Nanobody design review: a response regulator target

The starting design is a 121-residue nanobody (VHH) that sits against a mostly helical face of a response regulator. All structures and outcomes described here are computed predictions, and none is an experimental measurement.

Target sequence: MTYTMLIVDDSRVSRLMIRTLVATQRPHWHFLEASNTQEAIDHAIRESIQLAAMDLNTSSIDGFEAARQLHALQDDTKIVLLTANVEQSVRERAQHAQLHFIGKPVTEQTVADMLAIAEG

Starting nanobody: QVQLVESGGGLVQAGGSLRLSCAASGFDGRVWRMEWYRQAPGKEREGVARIVDDGHGTRYADSVKGRFTISRDNAKNTVYLQMNSLKPEDTAVYYCNVVIVLVNYRVEEYWGQGTQVTVSA

Predicted structure:
Amino acid sequence: MTYTMLIVDDSRVSRLMIRTLVATQRPHWHFLEASNTQEAIDHAIRESIQLAAMDLNTSSIDGFEAARQLHALQDDTKIVLLTANVEQSVRERAQHAQLHFIGKPVTEQTVADMLAIAEG
Amino acid sequence: QVQLVESGGGLVQAGGSLRLSCAASGFDGRVWRMEWYRQAPGKEREGVARIVDDGHGTRYADSVKGRFTISRDNAKNTVYLQMNSLKPEDTAVYYCNVVIVLVNYRVEEYWGQGTQVTVSA
């Protein structure tokens, strides 16, 4: 099984950091990048995705809406929302949507947590 | 505006067959996935069968494998569920579920109103 990870964030620097940290631990994974929801959906139409890491809110991305659309296309995909906003209401919304939630900044430990979600 | 038209339900004796259909219309885009769900009285709604665009993505609930067959006609945007060797425990309201990718890459999900299937002993 080829493991494909999609990284959705409008910041190229953020995507590179996440990709680099994950690839250090999983060098054989295939990586896809999207700077907005439309690019993410375009990838999901063409390829099976096992893990998606999505920035929760930016000027270009509504992470909950992007996750909803991705799950409508591929309901087996594990989705991790990334945010600096750790308010309880955001946690509860993620749990009700069956989404995983990880706080920024992304570190080696948060990558280990993502990999456990993807591979568990 | 998207419309789903379900048909084919009814009353049948155990061991009999029924064929459900669900036709989707009123959109500009492509049907990505079509599914059948069912809900028996007092139970949660469960997935029964699904088919994705080219047929490679067919899946069945364990309780219906070998008895039910899902298929689709892309020219008509219609999904079919052939239900053979029906059992009383197949009695439920059957719901069509359709995922559509619109031409602007907006992904939308729609549910039918349901059609009753009743299997008598």
């Amino acid at each position: 099984m080829t493991y494909t990870m999609l990284i959705v964030d409008d910041s190229r620097v953020s995507r590179l950091m996440i990709r680099t940290l994950v690839a250090t631990q999983r060098p054989h994974w295939h990586f896809l990048e999207a700077s907005n929801t439309q690019e993410a959906i375009d990838h999901a139409i063409r390829e099976s995705i096992q893990l998606a890491a999505m920035d929760l809110n930016t000027s270009s991305i509504d992470g909950f809406e992007a996750a909803r659309q991705l799950h409508a296309l591929q309901d087996d995909t594990k989705i991790v929302l990334l945010t600096a906003n750790v308010e309880q209401s955001v946690r509860e919304r993620a749990q009700h949507a069956q989404l995983h939630f990880i706080g920024k900044p992304v570190t080696e430990q948060t990558v280990a947590d993502m990999l456990a979600i993807a591979e568990g | 505006q998207v419309q789903l038209v379900e048909s084919g339900g009814g009353l049948v004796q155990a061991g009999g067959s029924l064929r459900l259909s669900c036709a989707a219309s009123g959109f500009d885009g492509r049907v990505w996935r079509m599914e059948w769900y069912r809900q028996a009285p007092g139970k949660e709604r469960e997935g029964v069968a699904r088919i994705v665009d080219d047929g490679h993505g067919t899946r069945y609930a364990d309780s219906v494998k070998g008895r039910f067959t899902i298929s689709r006609d892309n020219a008509k945007n219609t999904v079919y569920l052939q239900m053979n060797s029906l059992k009383p425990e197949d009695t439920a309201v059957y719901y069509c579920n359709v995922v559509i990718v619109l031409v602007n890459y907006r992904v939308e999900e729609y549910w039918g109103q349901g059609t009753q299937v009743t299997v008598s002993a």

Residues are numbered sequentially along each chain, not by an antibody scheme. In the binder's CDR3, Val107 rests on target Ile41, Gln69 and Leu73, and its backbone hydrogen-bonds to target Arg68 and Gln69. Binder Val99 covers target Ala72, binder Tyr105 lies against target Gln38 and Asp42, and binder Arg106 forms a salt bridge with target Glu65, close to target Arg68.

In CDR1, Trp32 leans on target Ile45 and Leu73 and hydrogen-bonds to the latter's backbone, while binder Arg33 bonds to the backbone of target Ala72. In CDR2, Arg50 and Arg59 form salt bridges with the target's Asp75 and Asp76, respectively. Each mutant is made from and compared with the parent sequence, meaning the best design so far.

1. Arg50→His with Tyr105→Phe is predicted to weaken binding, so the starting design remains the parent. The mutant has no reliable pose, leaving only the old contacts to reason from. A short, mostly neutral histidine probably cannot keep the salt bridge to target Asp75, and phenylalanine removes a hydroxyl beside the polar target residues Gln38 and Asp42.

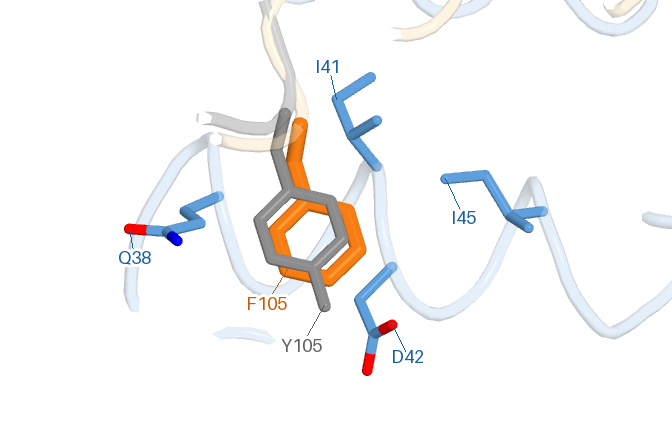
Tyr105→Phe, with the old side chain in gray, the new one in orange, and target Gln38, Ile41, Asp42 and Ile45 in blue. In every panel, a dashed line is a polar contact in that particular model; a bond that most other predictions lack is treated as absent in the text.

2. Arg50→Gln and Val107→Asp are predicted to impair binding severely, and both are dropped. No dependable placement emerges. Glutamine lacks the charge that pairs with target Asp75, while aspartate would put a charge where valine meets target Ile41 and Leu73, a likely penalty on a hydrophobic surface.

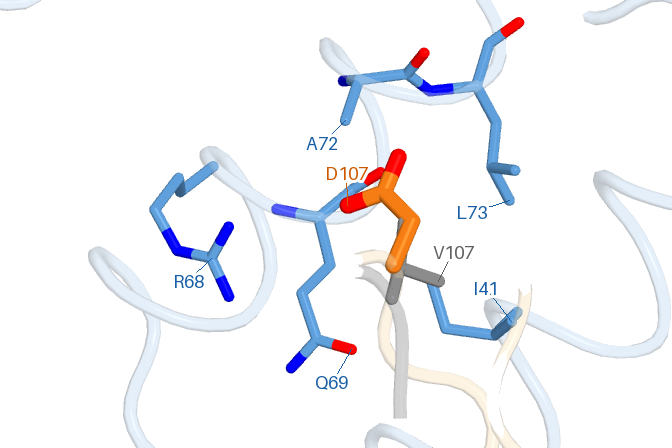
Val107→Asp laid onto the earlier design's pose, with target Ile41, Gln69 and Leu73.

3. Asn104→Asp together with Arg106→Tyr is predicted to strengthen binding. Tyrosine trades the salt bridge with target Glu65 for a hydrogen bond and lies against target Gln69. It also removes a positive charge near target Arg68, which plausibly relieves repulsion. Binder Asp104 only grazes target Gln38, where asparagine has no steady contact. The contacts change most at position 106, but the two effects cannot be separated. Both mutations enter the parent sequence.

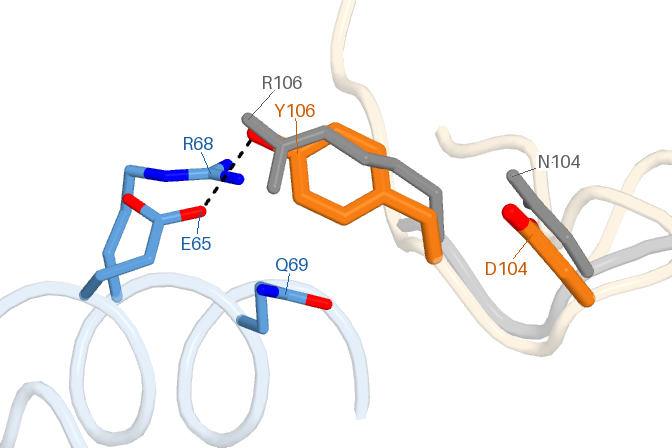
Arg106→Tyr and Asn104→Asp, with target Glu65, Arg68 and Gln69.

4. The mutant with Arg30→Phe, Val52→Asn, Asp54→Arg and Tyr105→Arg is predicted to improve binding. Binder Arg105 preserves the tyrosine's packing, which by now spans target Gln38, Ile41, Asp42 and Ile45, and adds a salt bridge to Asp42. Its long hydrocarbon stem and charged tip appear to suit this mixed surface. Binder Phe30 settles on target Ile45, which the old arginine only skims. Binder Arg54 gains a light touch on that isoleucine, and position 52 has no steady contact before or after. All four are carried forward, their separate contributions unknown.

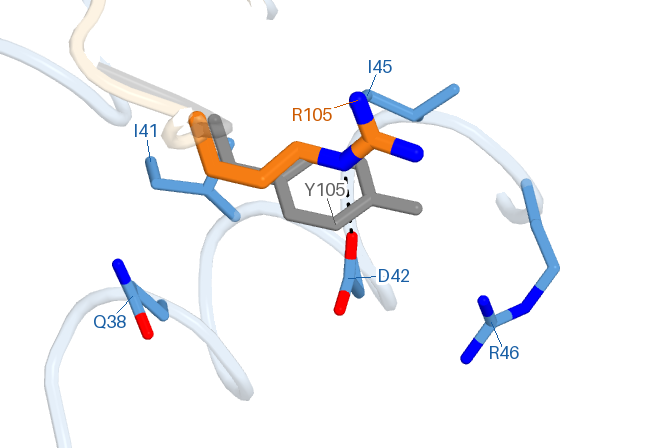
Tyr105→Arg beside target Gln38, Ile41, Asp42, Ile45 and Arg46.

5. Arg105→Leu and Tyr106→Leu are predicted to weaken binding greatly. Binder Leu105 still meets target Asp42 but gives up the salt bridge and the packing on target Gln38, Ile41 and Ile45. Binder Leu106 merely brushes target Glu65 and Gln69. Leucine seems to lack the reach and polarity useful here, and the parent stands.

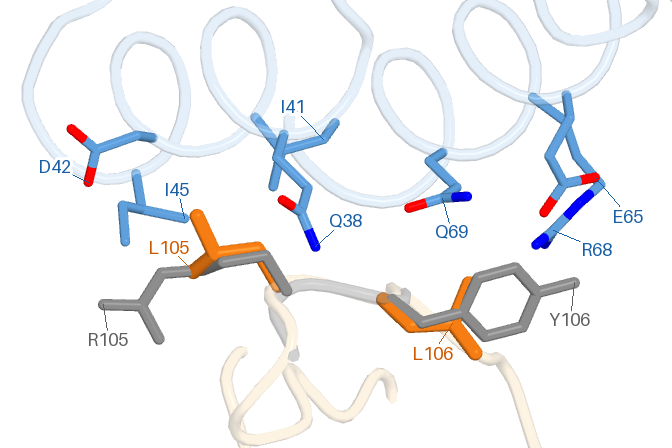
Arg105→Leu and Tyr106→Leu, with target Gln38, Asp42, Glu65 and Gln69.

6. Pairing Tyr106→His with Val107→Leu is predicted to impair binding sharply, and neither is kept. The mutant cannot be placed with confidence. Histidine may fall short of target Glu65, and leucine, though still hydrophobic, may fit poorly where the smaller valine sits among target Ile41, Gln69 and Leu73.

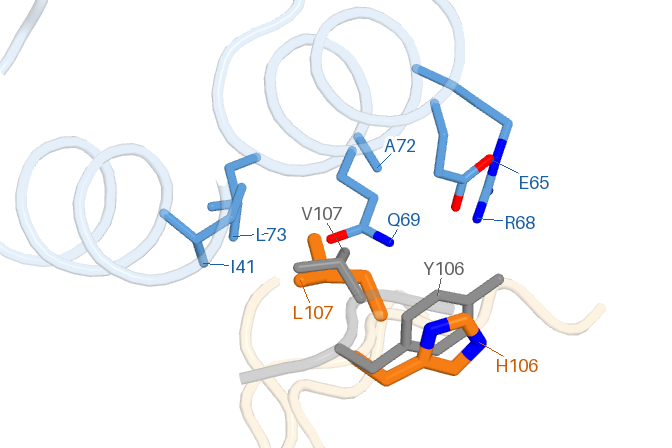
Val107→Leu and Tyr106→His, with target Ile41, Glu65, Gln69 and Leu73.

7. Arg54→Tyr plus Val99→Ala is predicted to weaken binding greatly, leaving the parent unchanged. The binding mode becomes uncertain. Alanine probably covers target Ala72 less well than valine does. Binder Arg54 has only a glancing contact with target Ile45, although losing its charge could also matter.

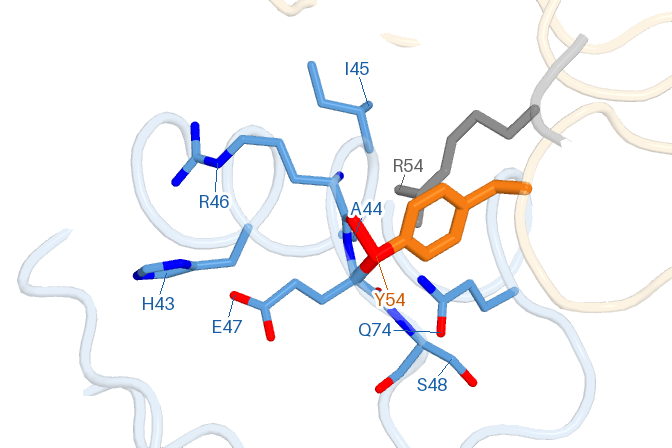
Arg54→Tyr near target Ile45, Arg46, Glu47 and Gln74.

8. Together, Phe30→Gly, Arg54→Ser, Asp104→Asn and Glu108→Gln are predicted to impair binding and are discarded. None of the new residues holds a steady contact. The binder loses its contacts from positions 30 and 54 to target Ile45, along with the backbone hydrogen bond from position 104 to target Gln38. The unchanged binder Arg105 also stops packing against target Asp42, suggesting that the effects spread beyond the mutated sites.

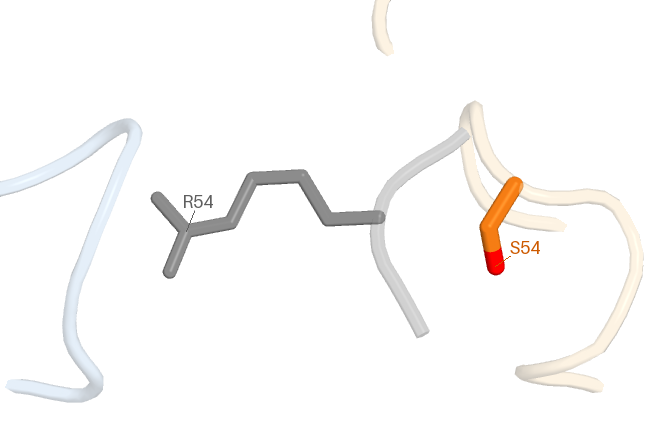
Arg54→Ser, with the old binder laid onto the new pose and no target residue close enough to draw.

9. Phe30→Val with Arg54→Trp is predicted to weaken binding, so the parent is retained. Both old side chains reach target Ile45, the arginine only just, and neither replacement stays in touch with the target. Hydrophobic character alone seems insufficient without the right length and orientation.

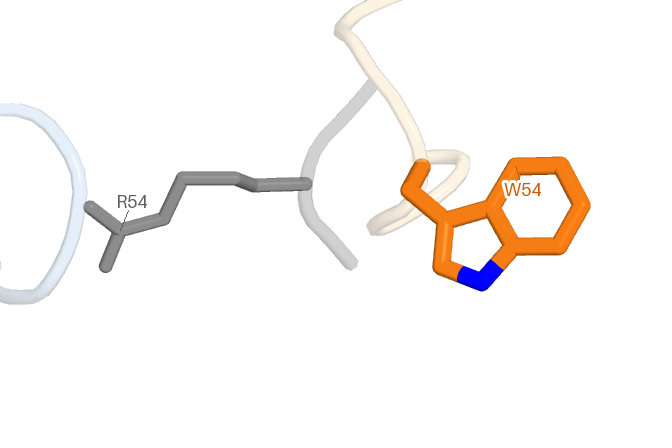
Arg54→Trp, with the old binder superimposed on the new pose and no target residue within drawing range.

10. Arg54→Glu and Tyr106→Pro are predicted to impair binding severely and are set aside. There is no trustworthy pose to inspect. Proline cannot reproduce tyrosine's hydrogen bond to target Glu65, and it may distort the neighboring backbone of binder Val107, which bonds to target Arg68 and Gln69. Glutamate also reverses a charge near a target face rich in acidic residues.

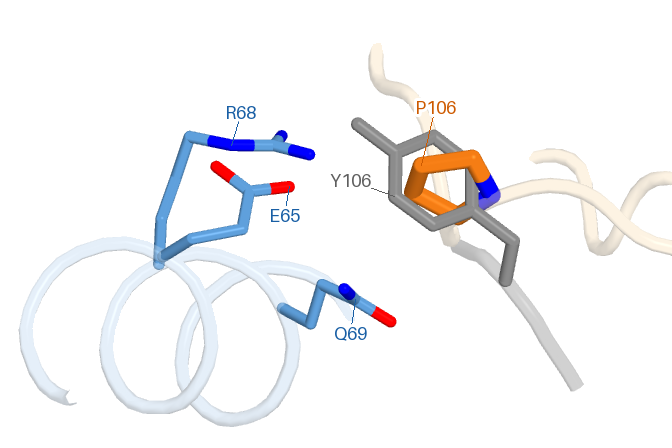
Tyr106→Pro beside target Glu65, Arg68 and Gln69.

11. Combining Val99→Ala with Tyr106→Asp is predicted to weaken binding by a wide margin, and the parent holds. The pose is unresolved. Aspartate would remove the ring lying on target Gln69 and bring a negative charge near target Glu65, while alanine would probably thin the packing on target Ala72.

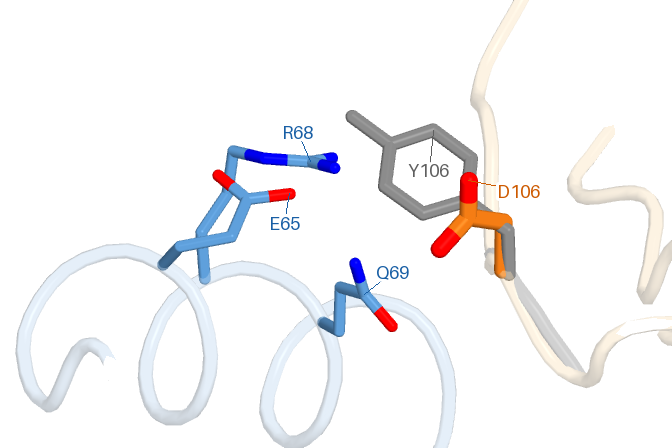
Tyr106→Asp beside target Glu65, Arg68 and Gln69.

12. Arg50→Tyr and Arg105→Leu are predicted to impair binding greatly, and neither is adopted. Neutral side chains cannot maintain the salt bridges to target Asp75 and Asp42. Losing anchors in separate parts of the site may explain why this mutant finds no convincing placement.

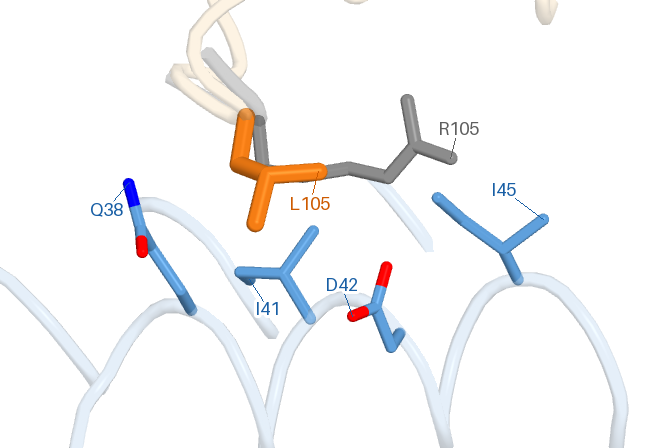
Arg105→Leu laid onto the earlier design's pose, with target Gln38, Ile41, Asp42 and Ile45.

13. Phe30→Arg, Arg54→Asp, Asp104→Asn and Arg105→Tyr, all returns to starting residues, are predicted to weaken binding. Binder Tyr105 covers the same target residues as arginine but offers Asp42 a hydrogen bond in place of a salt bridge. Contact with target Ile45 fades at binder position 30 and vanishes at 54, and position 104 loses its backbone bond to target Gln38. These modest losses plausibly add up, and the parent stays.

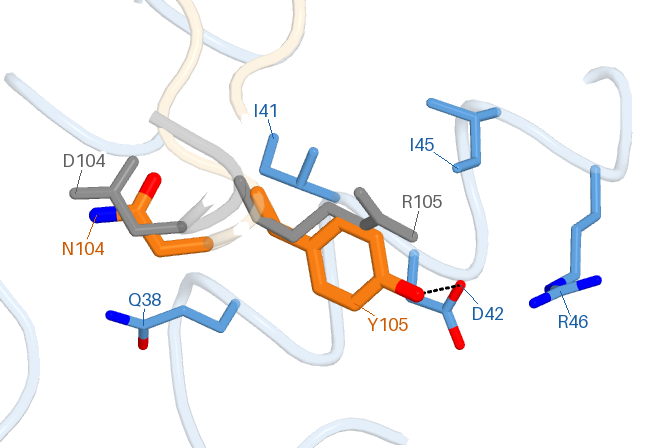
Arg105→Tyr and Asp104→Asn, with target Gln38, Ile41, Asp42 and Ile45.

14. Leu102→Tyr with Val103→Pro is predicted to strengthen binding, and both join the parent sequence. Neither position has a steady target contact before or after, so direct contacts do not explain the gain. Elsewhere, binder Glu108 acquires a salt bridge with target Arg68, while binder Tyr106 loses its hydrogen bond to target Glu65. One possibility is that the pair reshapes CDR3, since proline restricts the backbone.

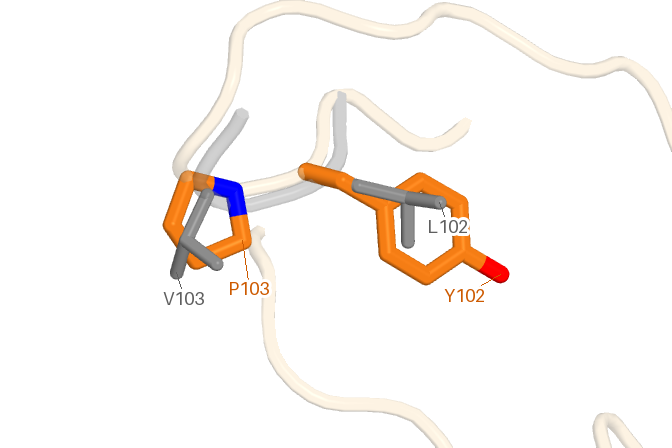
Leu102→Tyr and Val103→Pro, with no target residue near enough to draw.

15. Arg50→Asn, Arg105→Phe, Val107→Asn and Glu108→Leu are predicted to impair binding severely, and all are dropped. No pose is well supported. The mutations remove the charges that pair with target Asp75, Asp42 and Arg68, and would set a polar amide against target Ile41 and Leu73. Any of these could contribute.

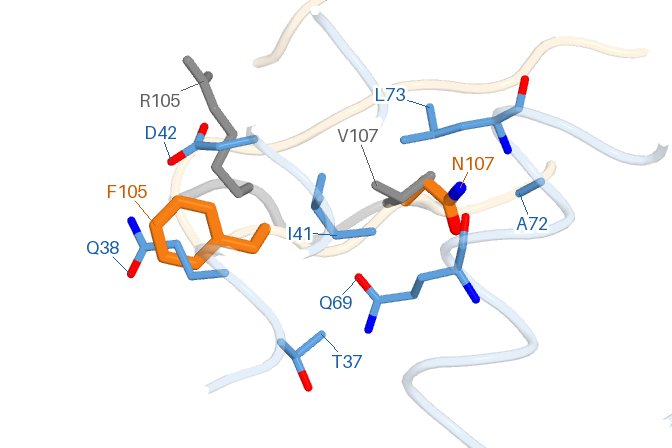
Arg105→Phe and Val107→Asn laid onto the earlier design's pose, with target Ile41, Asp42, Gln69 and Leu73.

16. The pair Arg50→Lys and Arg54→Leu is predicted to weaken binding and is not kept. Lysine preserves the salt bridge to target Asp75. In this parent, however, binder Arg54 hydrogen-bonds to the backbone of target Ile45, which leucine only grazes. Binder Arg33 also loses its bond to the backbone of target Leu73. These lost bonds may account for the decline, though a cost from lysine cannot be excluded.

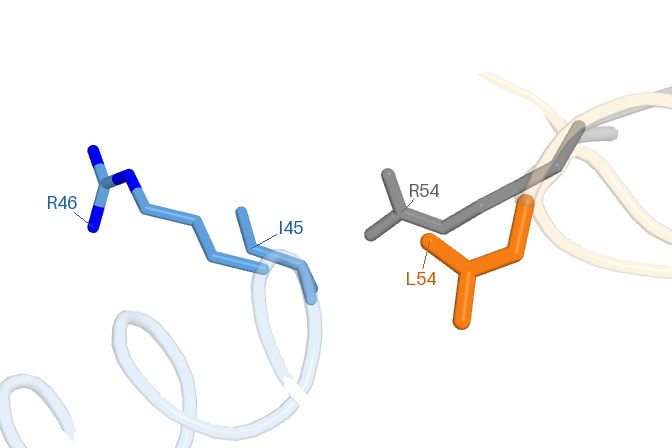
Arg54→Leu beside target Ile45 and Arg46.

17. Arg105→Val and Tyr106→Arg are predicted to impair binding greatly, so the parent is unchanged. The mutant's placement is uncertain. Valine cannot pair with target Asp42 and is probably too short to cover the surrounding patch. Arginine at binder position 106 would restore a positive charge near target Arg68, although the starting design holds a pose with it.

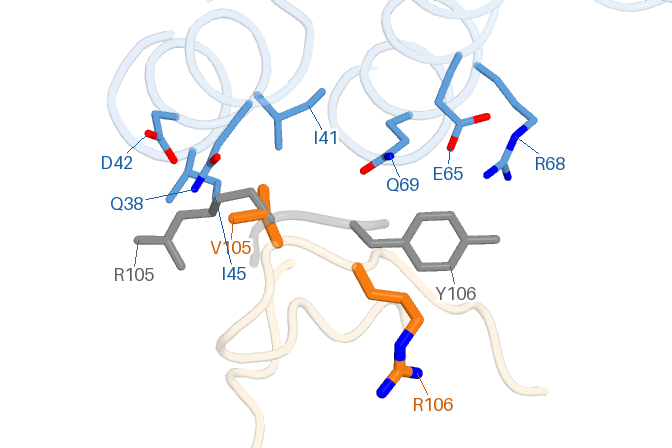
Arg105→Val and Tyr106→Arg, with target Asp42, Glu65, Arg68 and Gln69.

18. Arg54→Tyr, Val99→Thr, Asp104→Tyr and Tyr106→Phe are predicted to weaken binding sharply, and none is carried forward. Without a reliable pose, possible causes include losing the arginine's bond to the backbone of target Ile45 and placing a polar threonine on target Ala72. Added bulk near target Gln38 and the missing hydroxyl at binder position 106 may also count.

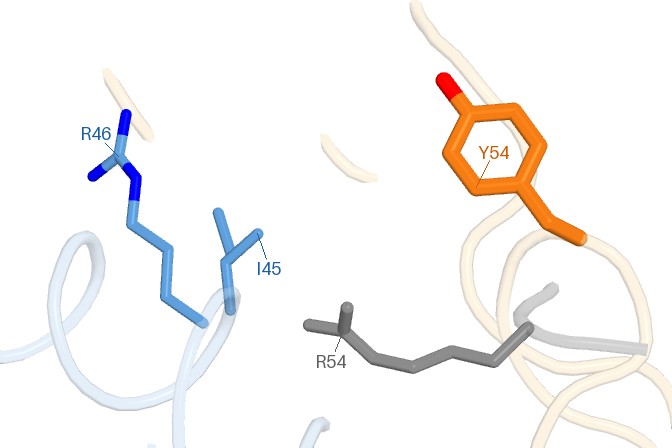
Arg54→Tyr beside target Ile45 and Arg46.

The best design overall is mutant 14: QVQLVESGGGLVQAGGSLRLSCAASGFDGFVWRMEWYRQAPGKEREGVARINDRGHGTRYADSVKGRFTISRDNAKNTVYLQMNSLKPEDTAVYYCNVVIVYPDRYVEEYWGQGTQVTVSA

It carries Arg30→Phe, Val52→Asn, Asp54→Arg, Leu102→Tyr, Val103→Pro, Asn104→Asp, Tyr105→Arg and Arg106→Tyr. It is predicted to bind far better than the starting design, with moderate confidence in the modelled interface.

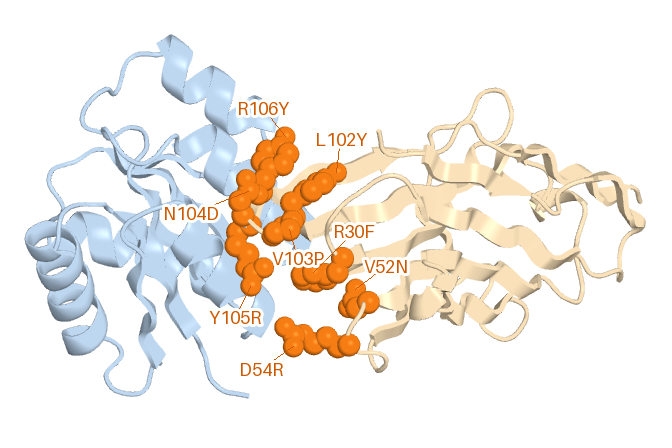
The final complex, with the target in pale blue, the binder in pale orange and the side chains that differ from the start as orange spheres.

Against this target, the predictions favor a closely fitted hydrophobic center. Binder Trp32, Val99 and Val107 cover the patch formed by target Ile41, Ile45, Ala72 and Leu73, with compact valine preferred over the alternatives tried at 99 and 107. Around it they favor complementary charges: binder Arg50 for target Asp75, binder Glu108 for target Arg68, and a long binder Arg105 that packs along the helix and pairs with target Asp42, despite the nearby target Arg46. They also favor a neutral tyrosine at binder position 106 against target Gln69, hydrogen bonds from binder Arg33 and Arg54 to the target backbone, and Tyr102 with Pro103 in CDR3.

The predictions disfavor mutants that remove the positive charge at binder positions 50, 54 or 105, shrink Phe30, replace Tyr106, or change the size or polarity of Val99 or Val107. Because mutations always come in groups here, and binder Trp32 and Arg33 are never varied, each single-position preference remains an inference.